A binder for this site had to cover greasy side chains while accommodating the charged and polar groups scattered among them. The target was a stress responsive protein from Pseudomonadota, and the site was a mostly helical surface bordered by strands bearing aliphatic and aromatic residues. Burying nonpolar surface is generally favorable, but stripping water from a charge is costly unless a partner replaces it.

Target sequence: MILHIVLFTFKDGYSWQSPAALTAEAKSKDHPSHIQEIIAWMTGRNISDRDIAADFAVAGVFTDQAALQRYRVDPDHHVGATLWAKIATWQIIDIDLSADSCGVEGFHALMAVDSDSQD

Starting design, a 90-residue minibinder: GEEEKTRRMIELIEIALENVSKYPGPIAARAYEAAEALKSALENGEDIADALIDYVTAYNDVYRNIGPGVMLTDEQHNEFKRLALGPDLP

Predicted complex (target, then binder):
Amino acid sequence: MILHIVLFTFKDGYSWQSPAALTAEAKSKDHPSHIQEIIAWMTGRNISDRDIAADFAVAGVFTDQAALQRYRVDPDHHVGATLWAKIATWQIIDIDLSADSCGVEGFHALMAVDSDSQD
Amino acid sequence: GEEEKTRRMIELIEIALENVSKYPGPIAARAYEAAEALKSALENGEDIADALIDYVTAYNDVYRNIGPGVMLTDEQHNEFKRLALGPDLP
């Protein structure tokens, strides 16, 4: 399994006050509705006040490199990529979740944090 | 170069225009209009950011509502993406 992470940093003149940023964020959140290769999905805005912080993160889990490639070529992904390309730059990391340090179970535990069991 | 990249993008849009012109209805019509607008912006050396957003949105709508391969083959669409955004997609 592969964990795909993207960190977006706004270009000069863009921020969460920009309508274009809200549109790009909304499309990123909508990708699981259209792209079946996505096993798990997470997005979030930066909360750090550090100068080295990015502005927005996307994280997705995919079965393998072939599934991740089908995701990258999906026309729905192309809409999201084009929206972000206008307003931001990005860095990516892909992590092999079969490695000893970051198993799939650890990722699933993160996604289960909002369970109702914490009344 | 940049001139060859722009020419190839226009060629791919012309293929998309020809193919989608064969389909009736508002989704196909919107995709035709978006493709024409992007082609015009490329030909005139204008900023393409908004026209590109409109085109890829309309392309996706055709793909989802009419079918894959209607405007471009997957190979042609992937070539267009690499030309428009480069190889380093998020």
């Amino acid at each position: 399994m592969i964990l795909h992470i993207v960190l977006f940093t706004f270009k000069d003149g863009y921020s969460w006050q920009s309508p274009a940023a809200l549109t790009a964020e909304a499309k990123s959140k909508d990708h699981p509705s259209h792209i079946q290769e996505i096993i798990a999905w997470m997005t979030g805005r930066n909360i750090s006040d550090r100068d080295i912080a990015a502005d927005f993160a996307v994280a997705g889990v995919f079965t393998d490199q072939a599934a991740l490639q089908r995701y990258r070529v999906d026309p729905d992904h192309h809409v999201g990529a084009t929206l972000w390309a206008k307003i931001a730059t990005w860095q990516i990391i892909d992590i092999d979740l079969s490695a000893d340090s970051c198993g799939v179970e650890g990722f699933h535990a993160l996604m289960a944090v909002d369970s109702d069991s914490q009344d | 170069g940049e001139e060859e990249k722009t020419r190839r993008m226009i060629e791919l849009i012309e293929i998309a225009l020809e193919n989608v012109s064969k389909y009736p209805g508002p989704i196909a019509a919107r995709a035709y209009e978006a493709a024409e607008a992007l082609k015009s912006a490329l030909e005139n050396g204008e900023d393409i950011a908004d026209a590109l957003i409109d085109y890829v949105t309309a392309y996706n709508d055709v793909y989802r509502n009419i079918g894959p391969g209607v405007m471009l083959t997957d190979e042609q669409h992937n070539e267009f993406k690499r030309l428009a955004l480069g190889p380093d997609l998020p």

All structures and binding effects described here came from computation, and none was measured. The binder met the target through helix 3, helix 4 and its terminal loop. Each variant was compared with the parent, the best design up to that point, and every swap was in the binder.

## Variant 1: position 64

Arginine 64 to leucine removed a helix 3 salt bridge to the target's Asp74. Within the binder, this change greatly decreased predicted affinity. No reliable pose emerged, though a greasy side chain was plausibly a poor neighbor for that carboxylate. The starting design remained the parent.

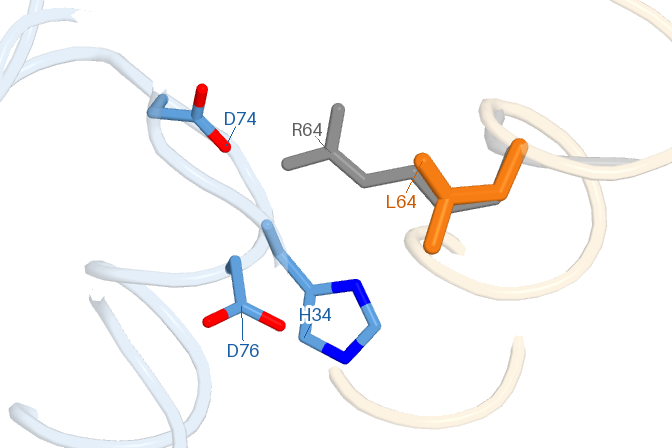
Arginine 64 to leucine, overlaid on the parent's pose near target His34, Asp74 and Asp76, with the old side chain gray, the new one orange and target residues blue. Only one of the repeated predictions is pictured each time, with dashes for its possible hydrogen bonds; some don't hold up in repeat predictions, and the text doesn't count them.

## Variant 2: position 60

Asparagine 60 to aspartate altered a helix 3 residue that touched the target's Pro75, Asp76 and Val79 and hydrogen-bonded to both the side chain and backbone of Asp76. Predicted affinity after the swap was reduced. Asp60 kept the backbone bond but brought negative charge close to target Asp74 and Asp76, making repulsion the likely cause. Binder Lys81 also lost its bond to the target's Arg72 backbone.

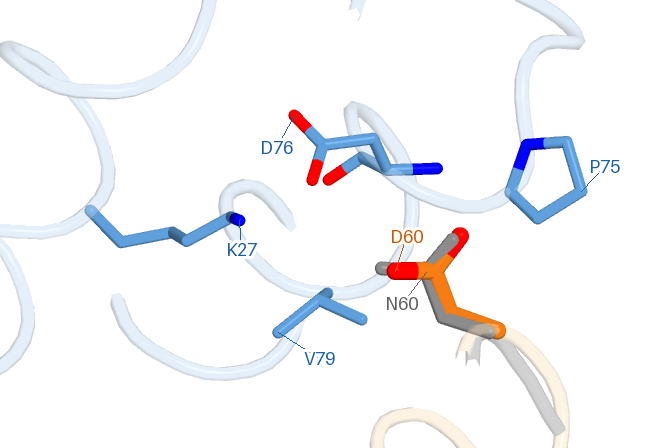
Asparagine 60 to aspartate, with target Lys27, Pro75, Asp76 and Val79.

## Variant 3: position 60

Asparagine 60 to phenylalanine replaced the same amide, bonded to target Asp76, with an aromatic ring. The modelled interface was plausibly much less stable. The complex could not be placed with confidence, and the ring may have been too bulky for this polar spot.

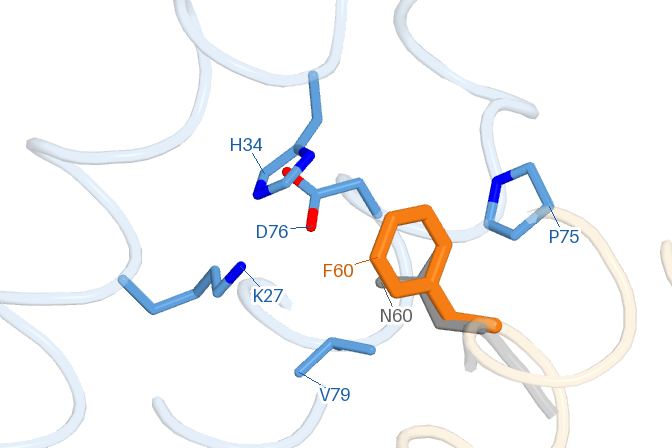
Asparagine 60 to phenylalanine, with target His34, Pro75, Asp76 and Val79.

## Variant 4: positions 50 and 90

Aspartate 50 to lysine came with proline 90 to alanine. Asp50, on helix 3, had paired with the target's Lys86, while the terminal Pro90 had nestled against target Val6, Phe8, His77, Ala81 and Trp90. Together the changes sharply decreased predicted affinity, leaving no trustworthy pose. Either charge reversal or lost nonpolar contact could have been responsible.

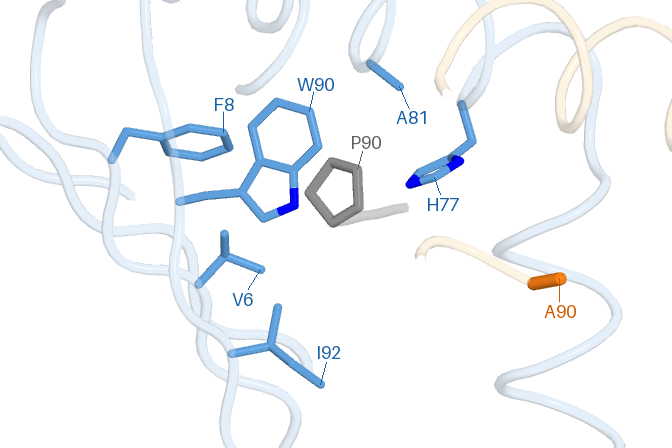
Proline 90 to alanine, overlaid on the parent's pose among target Val6, Phe8, His77, Ala81 and Trp90.

## Variant 5: position 80

Phenylalanine 80 to tryptophan enlarged a helix 4 residue that only grazed the target's His78. Affinity after the swap was predicted to be lower. Trp80 rested against His78, but binder Pro90 lost contact with target His77, so the added bulk may have disturbed the fit of the loop.

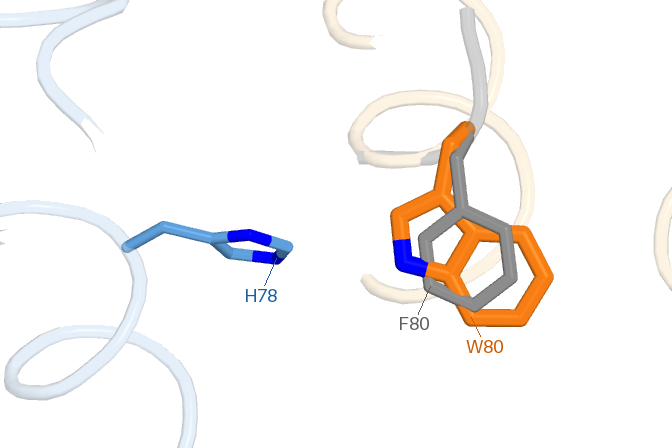
Phenylalanine 80 to tryptophan, beside target His78.

## Variant 6: position 49

Alanine 49 to glutamine lengthened a helix 3 side chain that lay against the target's Lys86. The computed interface was plausibly far less stable. With no dependable pose to inspect, crowding where a methyl group had fitted was only a possible explanation.

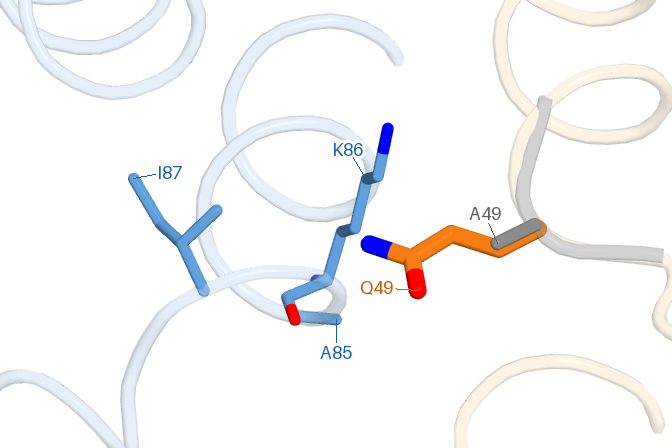
Alanine 49 to glutamine, overlaid on the parent's pose near target Ala85, Lys86 and Ile87.

## Variant 7: position 53

Isoleucine 53 to phenylalanine changed a helix 3 residue seated against the target's Thr82, Leu83 and Lys86. The change greatly decreased the binder's predicted affinity. The pose was again uncertain, and a wide, rigid ring probably could not occupy the space that suited isoleucine.

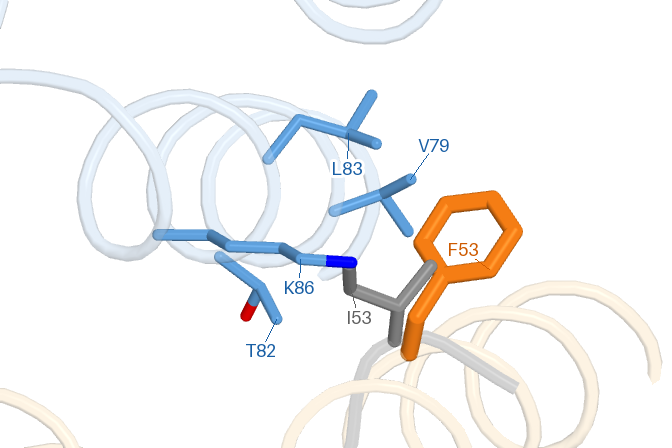
Isoleucine 53 to phenylalanine, with target Val79, Thr82, Leu83 and Lys86.

## Variant 8: position 56

Valine 56 to alanine trimmed a helix 3 residue touching the target's His78, Val79 and Thr82. Predicted affinity after the swap improved. Ala56 still reached all three, although binder His77 lost its hydrogen bond to target His78. The smaller side chain may have let the helices settle together more easily, and alanine also favors helix formation. This variant became the parent.

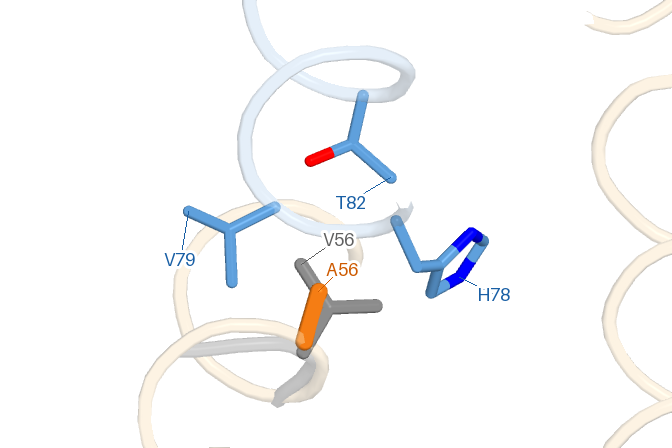
Valine 56 to alanine, with target His78, Val79 and Thr82.

## Variant 9: position 64

Arginine 64 to leucine was tried in the new parent, where the arginine touched the target's His34 and paired with Asp74. The modelled interface was plausibly much less stable. Leu64 found no lasting target contact, again suggesting that a hydrocarbon did not suit this polar edge.

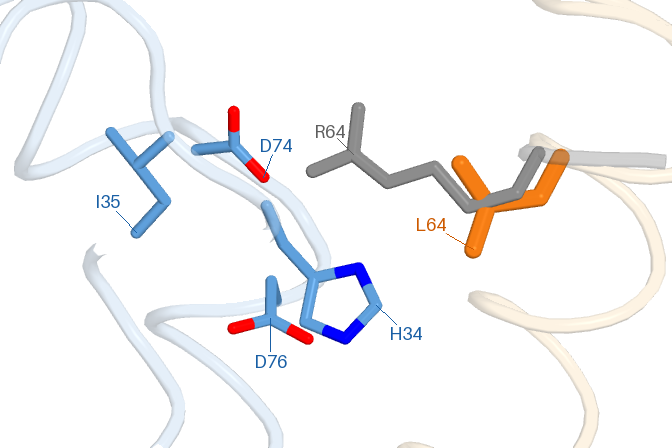
Arginine 64 to leucine, with target His34, Ile35, Asp74 and Asp76.

## Variant 10: positions 60 and 85

Asparagine 60 to histidine accompanied leucine 85 to isoleucine. Asn60 had bonded to the target's Asp76, and Leu85, on helix 4, had covered target His78, Ala81 and Thr82. The pair greatly decreased predicted affinity. His60 reached target His34 and kept the bond to Asp76's side chain, but not its backbone. Ile85 touched only target Ala81 and Ala85, and binder Leu52 lost target Thr82. Either new shape could have disrupted the fit.

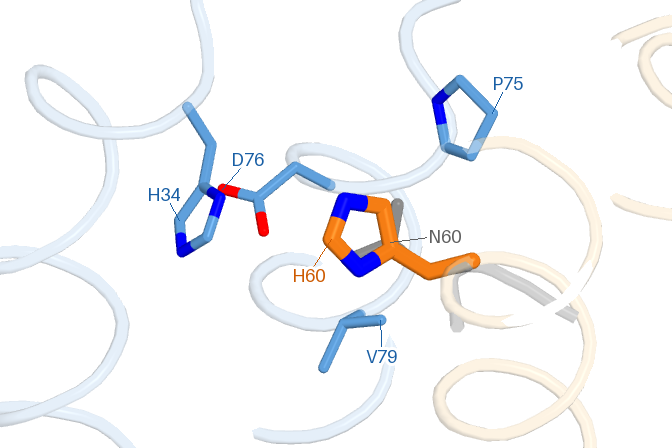
Asparagine 60 to histidine, with target His34, Pro75, Asp76 and Val79.

## Variant 11: position 53

Isoleucine 53 to valine removed one carbon from the side chain lying against target Thr82, Leu83 and Lys86. Predicted affinity after the swap was much reduced, and the parent stayed. Val53 no longer reached Lys86, and new contacts from binder His77 and Lys81 did not compensate. Taken with the phenylalanine result, this suggested a narrow size preference.

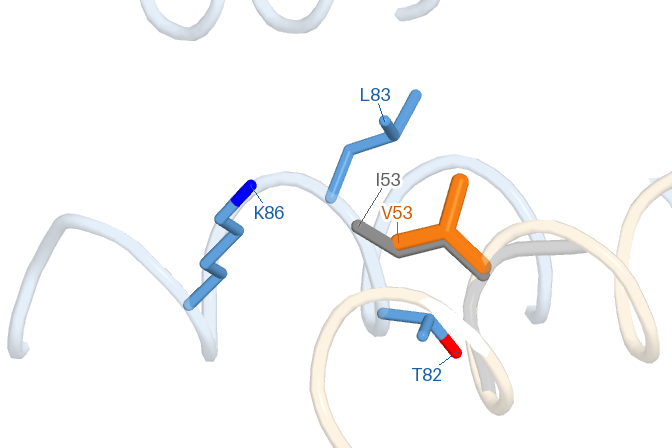
Isoleucine 53 to valine, with target Thr82, Leu83 and Lys86.

## Variant 12: position 81

Lysine 81 to tyrosine replaced a helix 4 residue that touched the target's His78 and hydrogen-bonded to its Val73 backbone. The modelled interface was plausibly more stable. Tyr81 kept the His78 contact without the backbone bond, while binder His77 regained its bond to His78 and binder Ala56 lost touch with that ring. An uncharged side chain may have been cheaper to bury here. The swap was carried forward.

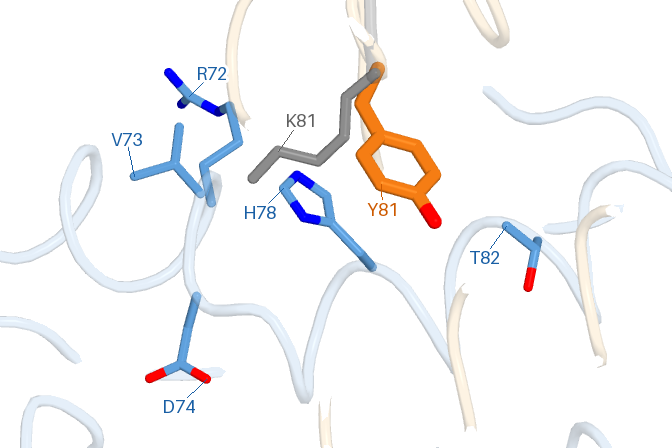
Lysine 81 to tyrosine, with target Arg72, Val73, Asp74, His78 and Thr82.

## Variant 13: positions 60 and 78

Asparagine 60 to aspartate was combined with asparagine 78 to leucine. Asn60 had bonded to target Asp76, and Asn78, on helix 4, had touched target Val73. These changes decreased predicted affinity. Leu78 kept its contact, but Asp60 lost its hydrogen bonds and sat near target Asp74 and Asp76. The binder's loop also lost packing against target Arg72 and His77. Repulsion fitted the earlier aspartate result, though the leucine's share was unknown.

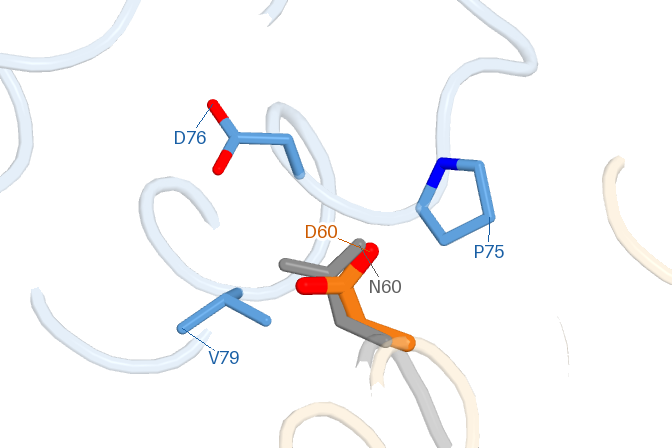
Asparagine 60 to aspartate, with target Pro75, Asp76 and Val79.

## Variant 14: positions 40 and 81

Serine 40 to alanine came with tyrosine 81 to isoleucine. Ser40, on helix 2, had no persistent target contact, and Tyr81 had rested on target His78. Predicted affinity after the swaps improved. Ala40 likewise stayed clear of the target and Ile81 still touched His78, while binder His77 stopped packing against it. These contacts did not explain the gain, and neither swap could be credited alone. Both entered the parent.

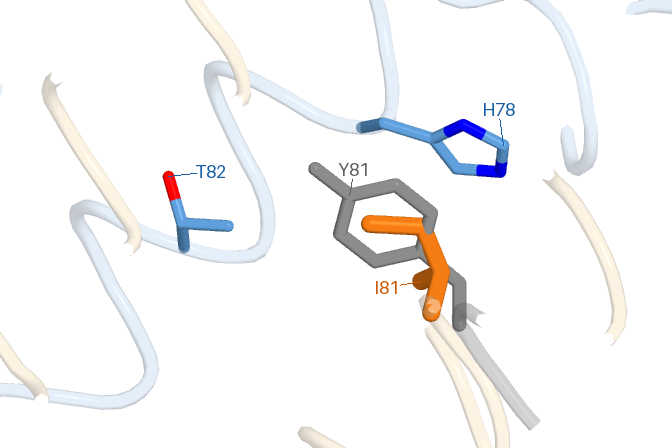
Tyrosine 81 to isoleucine, with target His78 and Thr82.

## Variant 15: positions 77 and 89

Histidine 77 to tyrosine was paired with leucine 89 to tyrosine. The binder's His77, on helix 4, had hydrogen-bonded to target His78, and Leu89, in the loop, had touched target Arg72. The modelled interface was plausibly about as stable as before, so the parent was retained. Tyr77 leaned on His78, and Tyr89 bonded to Arg72 and His78, but binder Pro90 lost packing against target His77. Gains and losses may have cancelled.

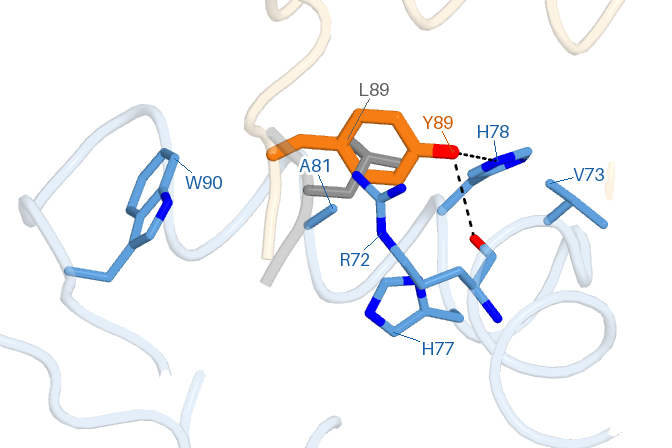
Leucine 89 to tyrosine, with target Arg72, His77, His78 and Trp90.

## Variant 16: position 60

Asparagine 60 to alanine removed the amide that bonded to target Asp76 and touched Pro75 and Val79. The change did not appreciably alter predicted affinity and was not kept. Ala60 touched only Pro75. The hydrogen bonds were apparently dispensable in this parent, so earlier losses here more likely reflected added charge or bulk.

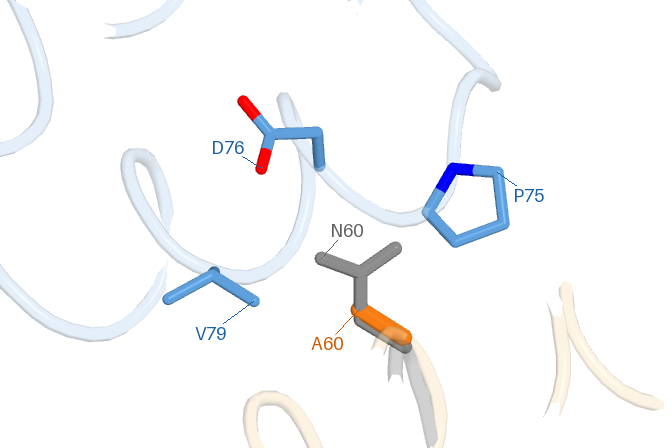
Asparagine 60 to alanine, with target Pro75, Asp76 and Val79.

## Variant 17: position 64

Arginine 64 to glutamine changed a residue that by now only brushed target His34 and Asp76. Predicted affinity after the swap was essentially unchanged, and arginine stayed. Gln64 made no stable contact, but this parent had no salt bridge there to lose. Glutamine's polarity may also have suited the edge better than leucine had, though the parents differed.

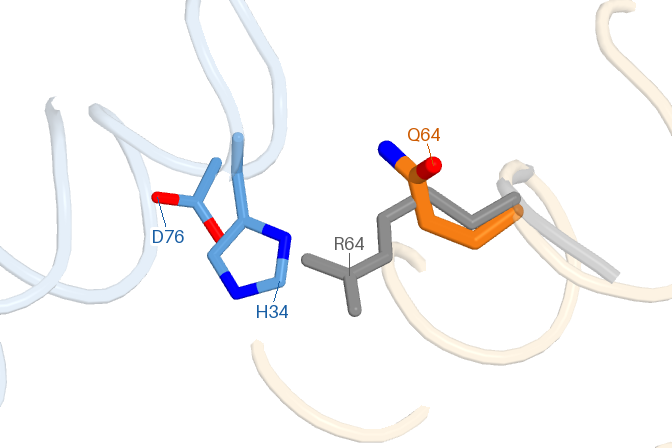
Arginine 64 to glutamine, with target His34 and Asp76.

## Variant 18: position 89

Leucine 89 to threonine made the loop residue lying against target Arg72 smaller and polar. The computed interface was plausibly as stable as before, and the parent stood. Thr89 and the backbone of binder Pro87 formed hydrogen bonds to Arg72, which perhaps only replaced bonds to water.

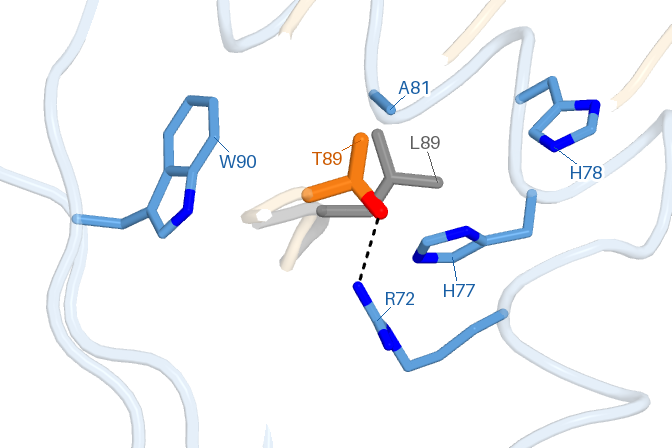
Leucine 89 to threonine, with target Arg72, His77, His78 and Trp90.

## Variant 19: position 57

Threonine 57 to tyrosine enlarged a helix 3 residue that scarcely reached target Val79. The change left predicted affinity about the same and was not adopted. Tyr57 lay against target Val79 and Leu83, and the contacts did not reveal why that extra coverage brought no gain.

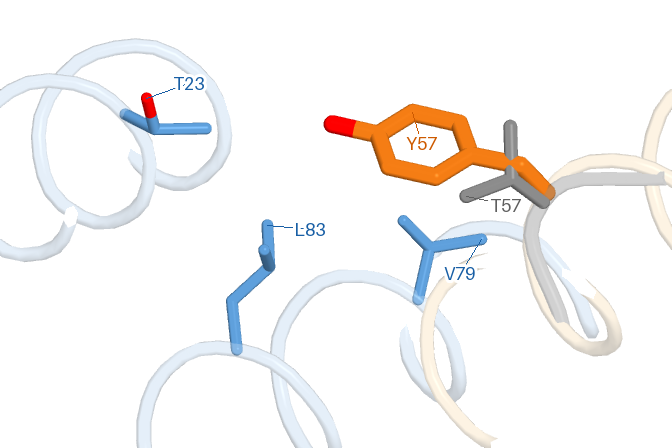
Threonine 57 to tyrosine, with target Thr23, Val79 and Leu83.

## The resulting design

The best design was variant 14, which differed from the start by serine 40 to alanine, valine 56 to alanine and lysine 81 to isoleucine. It was predicted to bind far better than the starting design, and its interface was modelled with confidence.

Final sequence: GEEEKTRRMIELIEIALENVSKYPGPIAARAYEAAEALKAALENGEDIADALIDYATAYNDVYRNIGPGVMLTDEQHNEFIRLALGPDLP

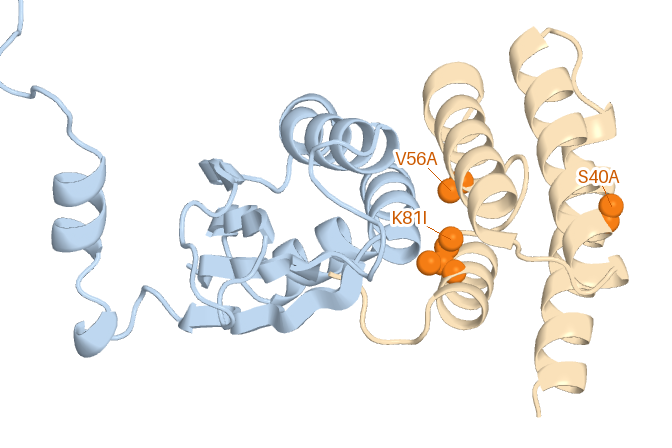
The whole final complex, with the target pale blue, the binder pale orange and side chains differing from the start as orange spheres.

## What the target wanted

The predictions favored a closely fitted helix 3, with alanine at 49 against target Lys86, isoleucine at 53 against target Thr82, Leu83 and Lys86, and alanine at 56 against target Val79. On helix 4, they favored an uncharged side chain at 81 beside target His78. The best design also retained Asp50 opposite target Lys86, Leu85 against target Ala81 and Thr82, and Pro90 against the target's strand residues, although none was changed alone.

Near the target's Asp74 and Asp76, the predictions favored a small, neutral residue at binder position 60 and a polar one at 64. Positions 57 and 89 tolerated substitution, but extra contacts there brought no predicted gain. The swaps to avoid were those placing negative charge or a bulky ring at 60, leucine at 64, glutamine at 49, tryptophan at 80, or a larger or smaller side chain at 53.